The target is the minor tail protein.

Target sequence: MCWGRLGAGAGGWTPYTPTFTASGGGAALGNGLMDAEYTLNGDECHLRISFVAGSSTTFGTGGLRWGLPFTAAALPHASMFWAGSAMCSDTGLAYYPGMCRITGGVGYLVGISTTTAAGSTPTEWRPATPFTWATGDYASFGITYRIA

Starting minibinder sequence: QSILEIFDLYERIFHAMREMKEQGQALDAENFRALLKRMLEDGDVTERQREELRRHLQNPADFANLLPSMVRKVDEYDARNQ

Predicted structure:
């Protein structure tokens, strides 16, 4: 076996750069960093994203969104979604465990807080939620979903 | 380079800012710039971290965005730990 195979991406995980947007517009990655990769088992996508906000990163308004490598398959009901794990950090100060979710048929995932009042929608990550996002703040996501 | 190096740098900047305040130094632009310069000369930072520090020192907009966010975090830390 050639030594070149050991360094190639042929071992299963493909790097990609998620887009960074917000549902109300105005978000841009700027000089922020993404370190993300996926692997496919048929139409099943296993995805990892790491994100650090840079000094020129803007967060816009509405829910924060991280782009997928492939659009997610449709799901039969609006209440269904692909669910995963997440963590974010108000860097230096605190860590916030959470979850991530992908609505069927969309091209992005969102982070959500694990704390909700009974009967309420989980709190989606926004420019001021779970903390005021700023330079150096961090997010990490892990999820498996079916591609369209 | 590694996104972890950059995350670790911003954690280190926050902790250094907190130490500055604990020592009675003002958290102003002059002192913060001096802090970043000292970190740039530190033997324990990686070259990728040096590049990030240089960007803040050389780009006024980047500097202006970073300082208030770090001050907010230090102030919130103090409020939580009184």
């Amino acid at each position: 076996m050639c030594w070149g195979r050991l360094g190639a991406g042929a071992g299963g995980w493909t790097p990609y750069t998620p887009t960074f947007t917000a549902s109300g517009g105005g978000a841009a990655l700027g000089n922020g960093l993404m370190d993300a990769e996926y692997t496919l088992n048929g139409d099943e996508c296993h995805l990892r994203i790491s994100f650090v906000a840079g000094s020129s990163t803007t967060f816009g308004t509405g829910g924060l969104r991280w782009g997928l490598p492939f659009t997610a398959a449709a799901l039969p009901h609006a209440s269904m979604f692909w669910a995963g794990s997440a963590m974010c950090s108000d860097t230096g100060l605190a860590y916030y465990p959470g979850m991530c979710r992908i609505t069927g048929g969309v091209g992005y995932l969102v982070g959500i807080s694990t704390t909700t009042a009974a009967g309420s929608t989980p709190t989606e990550w926004r420019p001021a939620t779970p903390f005021t996002w700023a330079t150096g703040d961090y997010a990490s996501f892990g999820i498996t979903y079916r591609i369209a | 380079q590694s996104i972890l190096e950059i995350f670790d740098l911003y954690e280190r900047i926050f902790h250094a800012m907190r130490e500055m305040k604990e020592q009675g130094q003002a958290l102003d632009a002059e002192n913060f710039r001096a802090l970043l310069k000292r970190m740039l000369e530190d033997g324990d930072v990686t070259e990728r971290q040096r590049e990030e520090l240089r960007r803040h020192l050389q780009n006024p907009a980047d500097f202006a965005n970073l300082l208030p966010s770090m001050v907010r975090k230090v102030d919130e830390y103090d409020a939580r730990n009184q």

All structures here are modelled, and every effect on binding is a prediction rather than a measurement.

## Round 1: I3→K and R48→Q

In predicted binding, the I3→K, R48→Q variant falls far short of the starting design, our first template. The binder's I3, on helix 1, rests against target strand residues L33, D35, S50, F51 and V52, while its R48, on helix 3, only grazes L33. The variant cannot be placed reliably on the target. Burying a charged lysine in a largely nonpolar patch is a plausible cause, though the two mutations are not tested separately.

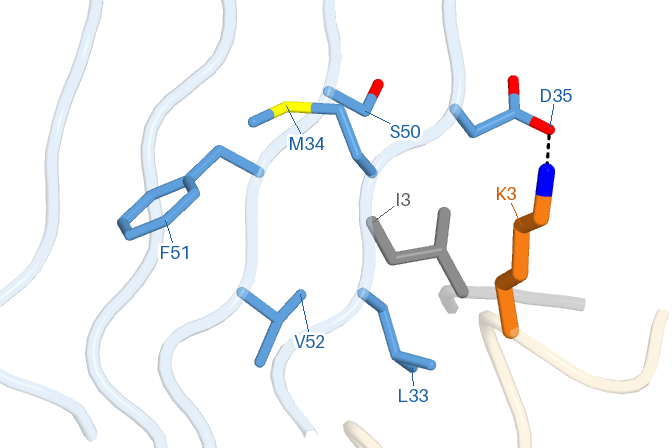
I3→K beside target L33, D35, F51 and V52, with the old side chain gray, the new one orange and target residues blue. These views use one predicted model apiece and draw its polar contacts as dashes; the text goes by what most predictions agree on, which may be fewer bonds.

## Round 2: I3→F, K73→T and R80→H

Carrying I3→F, K73→T and R80→H, the binder is predicted to be severely impaired relative to the template. On helix 4, the template's K73 forms salt bridges with target D90 and D137 and a hydrogen bond to the T91 backbone, while its R80 lies against target L93 and hydrogen-bonds to Y96. No dependable complex emerges for the variant. Threonine cannot supply lysine's charge or reach, and phenylalanine may fit poorly at position 3.

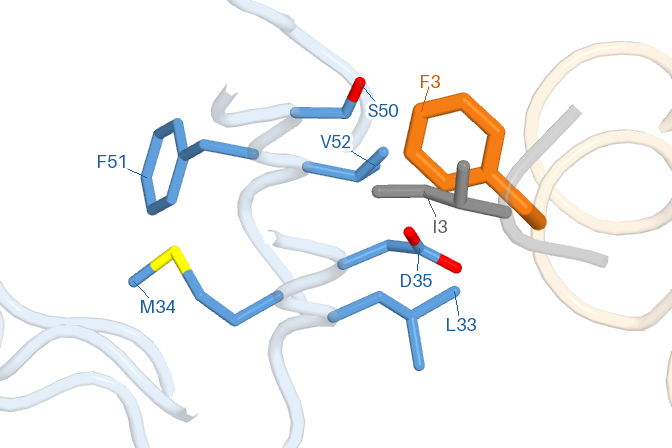
I3→F among target L33, M34, D35, S50, F51 and V52.

## Round 3: Y10→M

Computationally, the binder carrying Y10→M binds much less favorably than the template. Y10, on binder helix 1, sits against target T135 and G136, and with methionine there the binding mode becomes uncertain. Because this mutation comes alone, the loss belongs to position 10. Glycine leaves its backbone exposed, and a flat ring probably covers such a surface better than a flexible chain.

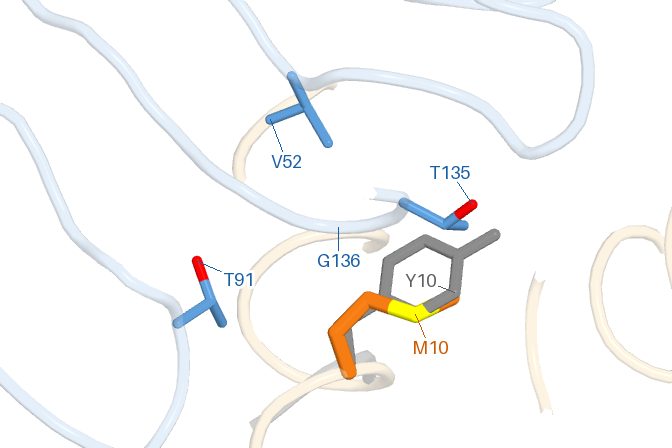
Y10→M, overlaid on the template's pose, near target V52, T91, T135 and G136.

## Round 4: H15→Q

The predicted effect of H15→Q on binding, judged against the template, is roughly neutral. The binder's H15, on helix 1, only brushes target G92, and glutamine makes no lasting contact. A residue at the rim apparently has little to lose. The mutation is not carried forward.

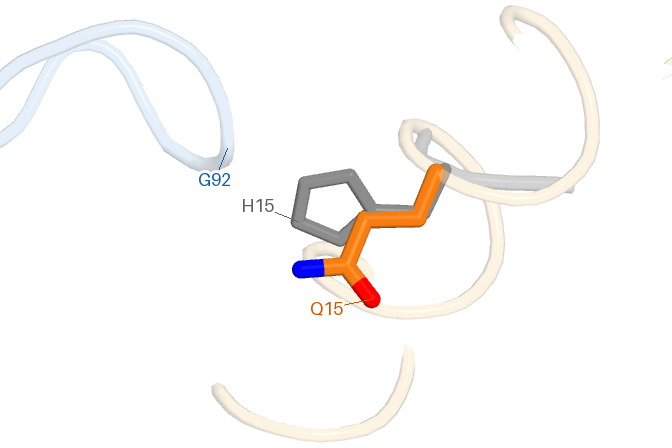
H15→Q next to target G92.

## Round 5: D62→T, L66→Y and R80→V

What D62→T, L66→Y and R80→V do to modelled binding, relative to the template, is reduce it sharply. All three lie on binder helix 4, where D62 hydrogen-bonds to target S55, L66 touches target T135, and R80 reaches target L93 and Y96. The variant has no trustworthy placement. Tyrosine may crowd T135, and valine cannot make arginine's hydrogen bond, but neither can be singled out.

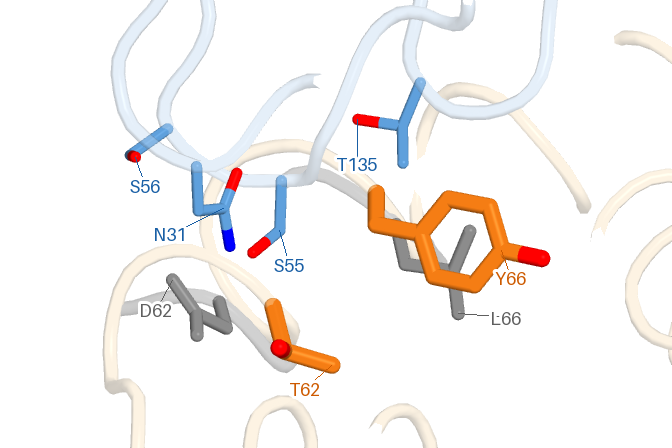
D62→T and L66→Y with target N31, S55, S56 and T135.

## Round 6: F7→L, R55→Y and D62→N

Relative to the template, F7→L, R55→Y and D62→N greatly weaken the predicted association. The binder's F7, on helix 1, nestles against target T91, Y95 and Y138, while its R55, on helix 3, joins D62 in hydrogen-bonding to target S55. The new complex is too uncertain to read. Losing an aromatic ring beside two tyrosines could be costly, as could disturbing the bonds to S55.

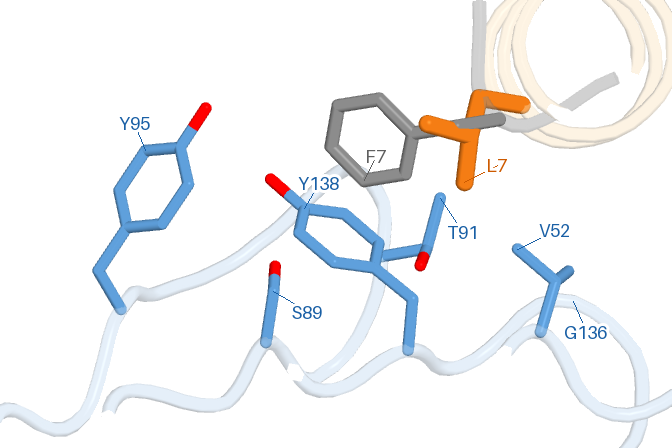
F7→L near target S89, T91, Y95 and Y138.

## Round 7: K73→R and E76→D

The K73→R, E76→D variant underperforms the template by a wide margin in computed binding. Both helix 4 mutations preserve charge, yet no convincing complex results. The binder's K73 reaches target D90, D137 and T91 at once, an arrangement that arginine's broader tip may not reproduce. Shortening binder E76 may also withdraw it from target L93. Keeping a charge does not guarantee keeping a fit.

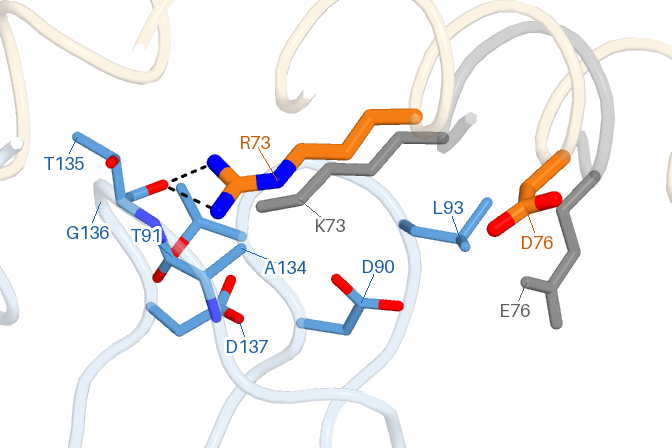
K73→R and E76→D beside target D90, T91, L93 and D137.

## Round 8: Y10→M, Y77→R and R80→Y

With Y10→M, Y77→R and R80→Y, the binder's expected binding is badly impaired compared with the template's. Its position on the target is unresolved. Y10→M already caused a large loss alone, so we learn little about the two helix 4 mutations, although both replace side chains that lean on target L93.

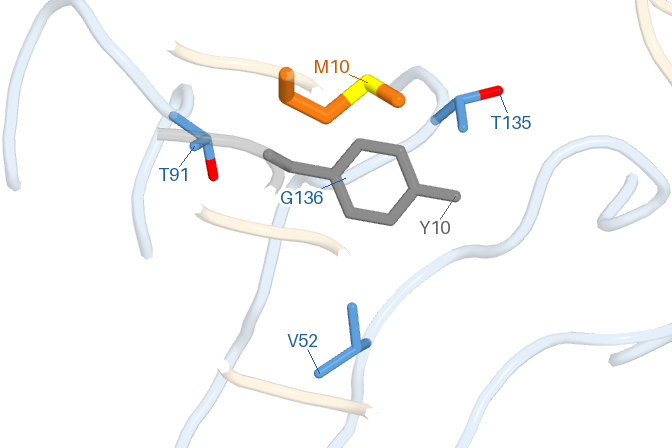
Y10→M with target V52, T91, T135 and G136.

## Round 9: R55→Y and K73→A

In the models, the binder carrying R55→Y and K73→A binds far less well than the template. It finds no well-defined position. Alanine cannot pair with target D90 and D137, which probably leaves those acids poorly compensated. The helix 3 hydrogen bond to target S55 is also at stake, so the damage may be shared.

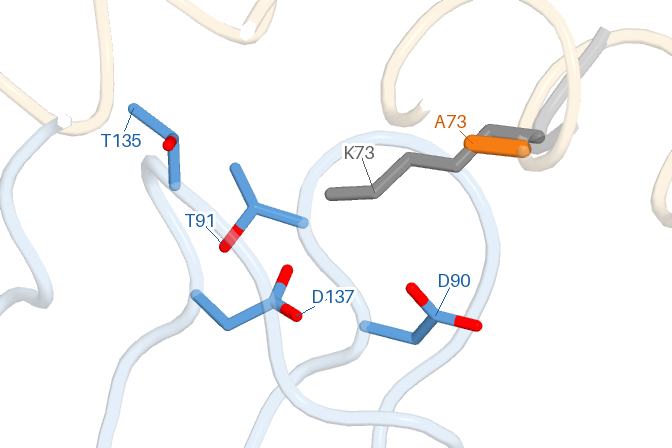
K73→A, superimposed on the template's pose, with target D90, T91, T135 and D137.

## Round 10: I3→W and F7→H

The effect of I3→W and F7→H on predicted binding, against the template, is a reduction. The binder's W3 keeps target L33, F51 and V52 and adds Y138, but gives up D35 and S50. Its H7 retains Y138 while losing T91 and Y95. Elsewhere, binder I6, E52 and H56 gain contacts with target V52, N31 and S55, respectively. These gains apparently fail to offset a poorer fit along helix 1, and the template stays.

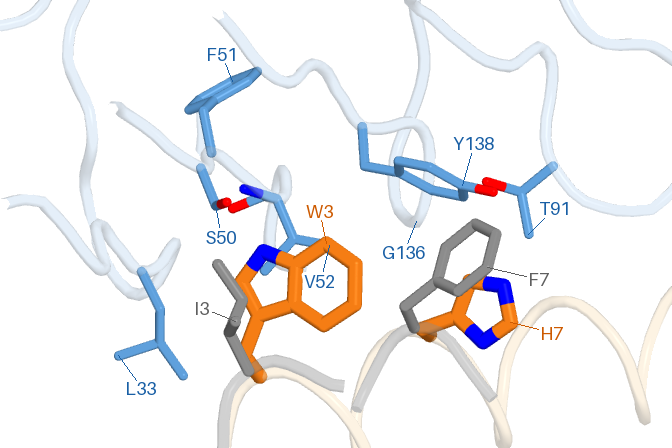
I3→W and F7→H among target L33, F51, V52, T91 and Y138.

## Round 11: Y10→E and K73→R

What Y10→E and K73→R do to computed binding is cut it far below the template's. No reliable contacts can be read. Glutamate removes the ring that covers target T135 and G136 and would bring negative charge near target D137. Arginine may again upset the salt bridges at binder position 73, so either mutation could be responsible.

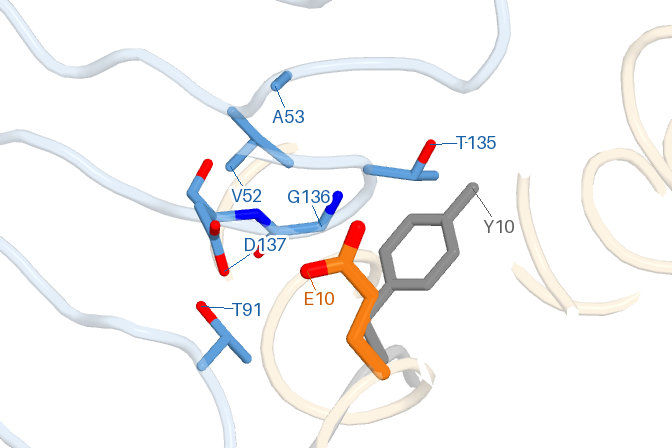
Y10→E, overlaid on the template's pose, near target V52, T135, G136 and D137.

## Round 12: F7→M, F14→Y and Y77→V

Relative to the template, F7→M, F14→Y and Y77→V are predicted to weaken the association greatly. The binder's M7 keeps target Y138 but trades T91 and Y95 for V52. Its Y14 keeps target G92 and loses L93, which binder V77 still touches. Binder N65 replaces D62 in resting against target S55, and binder R80 loses its hydrogen bond to target Y96. The pattern suggests a looser grip on the target's T91 to Y96 stretch.

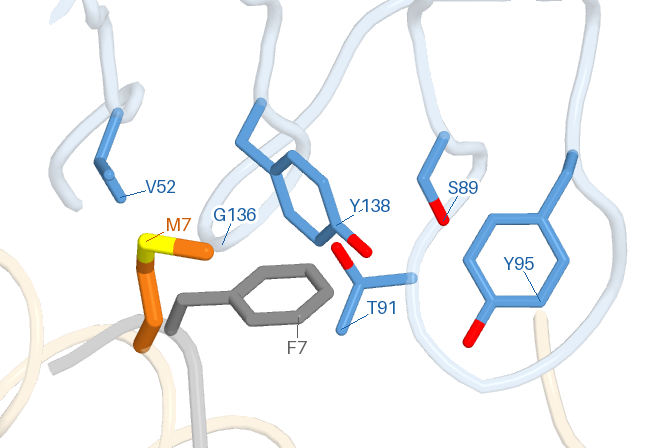
F7→M beside target V52, T91, Y95 and Y138.

## Round 13: I3→E and H56→F

The I3→E, H56→F variant's modelled binding lags far behind the template's. The binder's H56, on helix 3, only skims target S55 and T135, whereas its I3 is closely surrounded. With no credible complex to inspect, we can only suspect the glutamate, which would put a charge among nonpolar side chains and beside the like-charged target D35.

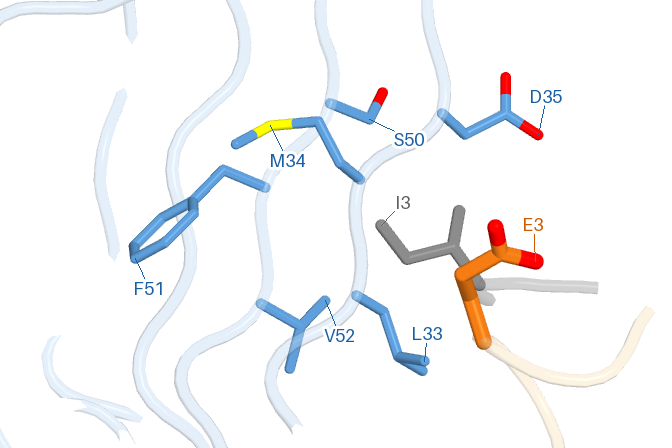
I3→E with target L33, D35, S50, F51 and V52.

## Round 14: K73→R, E76→H and Y77→F

Carrying K73→R, E76→H and Y77→F, the binder is heavily impaired in predicted binding relative to the template. The mutations alter the helix 4 face that meets target D90, D137 and L93, and the resulting arrangement is unclear. K73→R has now accompanied three large losses, which makes it suspect, although each came with other mutations.

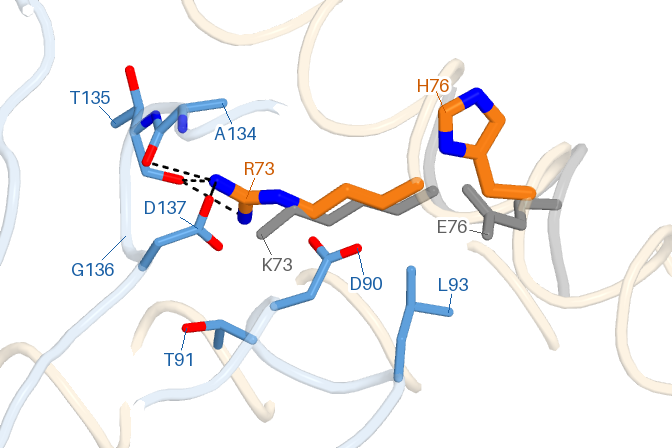
K73→R and E76→H near target D90, T91, L93 and D137.

## Round 15: S2→R and Y77→W

Computationally, the binder carrying S2→R and Y77→W binds more favorably than the template. Its S2, on helix 1, has no persistent target contact, while R2 just reaches target L33. Its W77 rests on target L93 as the tyrosine did, perhaps covering the leucine more fully with its larger ring. Binder I6 also shifts from target L33 to V52, and binder R55 settles against target S55. The credit cannot be divided, and both mutations enter the new template.

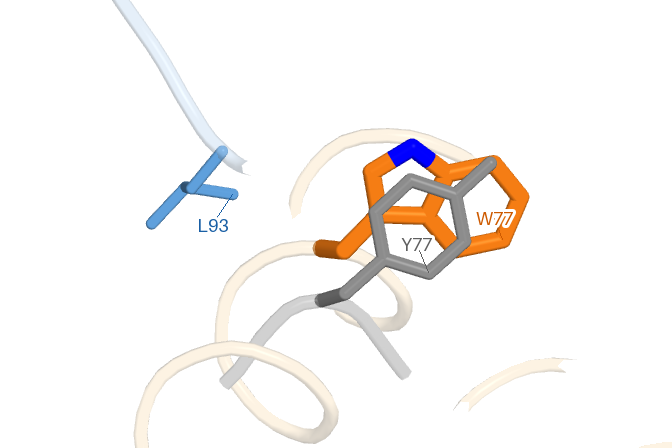
Y77→W against target L93.

## Round 16: Y10→F and E52→V

The expected effect of Y10→F and E52→V on binding, judged against the new template, is a large reduction. The binder's F10 still covers target T135 and G136 and adds V52, but the valine on helix 3 loses E52's hydrogen bond to target N31. Binder H56 and N65 gain hydrogen bonds to target S55, while binder R55 and K73 sit less snugly against target S55 and D90, respectively. These mixed changes do not explain so large a drop, though the missing hydroxyl or carboxylate may matter.

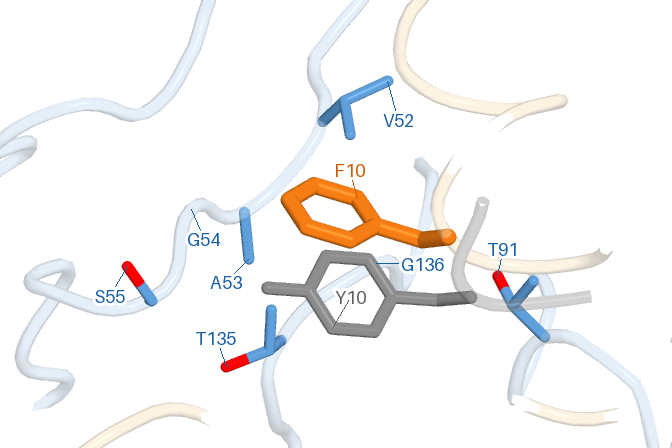
Y10→F among target V52, G54, S55, T135 and G136.

## Round 17: I3→V

What I3→V does to predicted binding, relative to the template, is improve it. Valine keeps the contacts with target L33, S50, F51 and V52, adds M34, D35 and Y138, and hydrogen-bonds to D35 through its own backbone. Binder R2 now hydrogen-bonds to the target M34 backbone and binder I6 regains L33, though binder R55 eases away from target S55. Removing one carbon probably lets the start of helix 1 sit closer to the strands. This gain belongs to I3→V alone, and it joins the template.

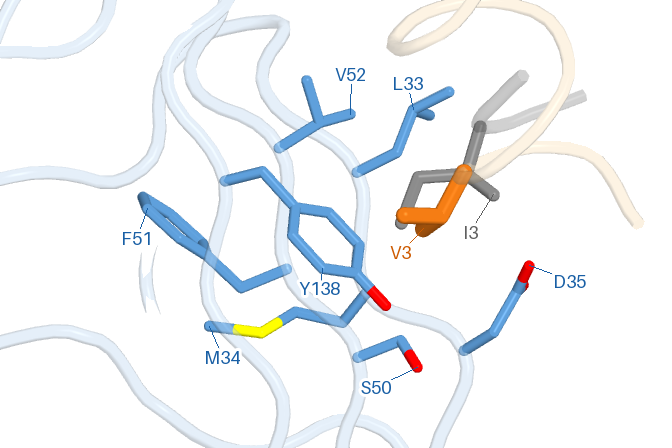
I3→V among target L33, M34, D35, S50, F51, V52 and Y138.

## Round 18: D62→L, V71→T and E76→K

Relative to the template, D62→L, V71→T and E76→K strengthen the modelled association. On helix 4, the binder's E76 sits near the like-charged target D90, whereas K76 forms a salt bridge with it and still touches L93. Binder L62 gives up a hydrogen bond to target S55 for only glancing contacts, and position 71 has no consistent target contact either way.

Elsewhere, binder Y10 gains contact with target G54, and binder H56 and N65 with S55. Binder L66 leaves target T135, and binder R72 loses its salt bridge to D90. The charge reversal is the likeliest source of the gain, but it is not isolated. All three mutations are kept.

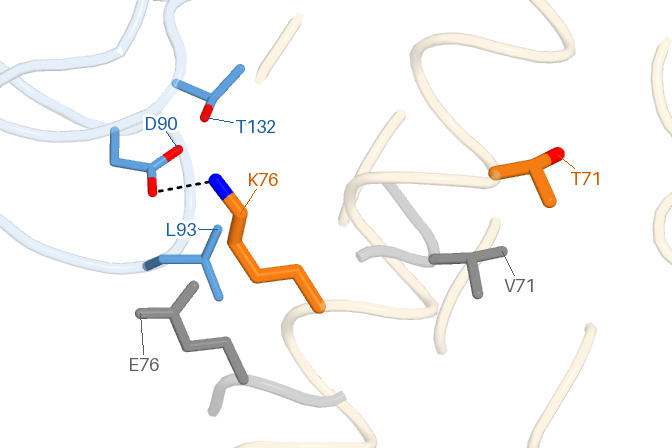
E76→K and V71→T with target D90, L93 and T132.

## The resulting design

The best design carries S2→R, I3→V, D62→L, V71→T, E76→K and Y77→W. It is predicted to bind far better than the starting design, and its interface is modelled with confidence.

Final sequence: QRVLEIFDLYERIFHAMREMKEQGQALDAENFRALLKRMLEDGDVTERQREELRRHLQNPALFANLLPSMTRKVDKWDARNQ

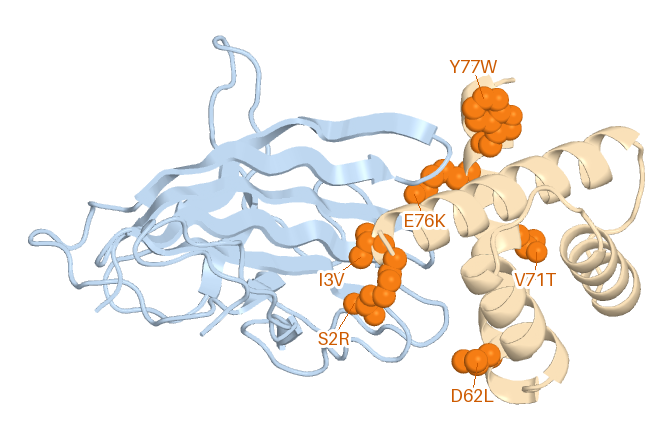
The final complex, with the target pale blue, the binder pale orange and side chains that differ from the start as orange spheres.

## What this target wants from a binder

The predictions favor an interface carried by helices 1 and 4. On helix 1, the firmest lessons come from single mutations: valine outdoes isoleucine at position 3, in the target patch around L33, F51 and V52, and tyrosine far outdoes methionine at position 10, over target T135 and G136. Combined mutations also support keeping phenylalanine at 7 and 14. Arginine at 2 ends up in a salt bridge with target D35.

On helix 4, the models favor lysines at 73 and 76 facing target D90, with K73 also reaching D137. Tryptophan at 77 and arginine at 80 help cover target L93. Position 15 tolerates glutamine, and the aspartate at 62 can be spared in a design where binder H56 and N65 hydrogen-bond to target S55.

The predictions argue against charged or bulky residues at 3 and against replacing Y10, F7 or K73, even with similar side chains. An acid facing target D90 also looks unfavorable. Apart from Y10→M, these warnings rest on mutations made in combination and remain inferences.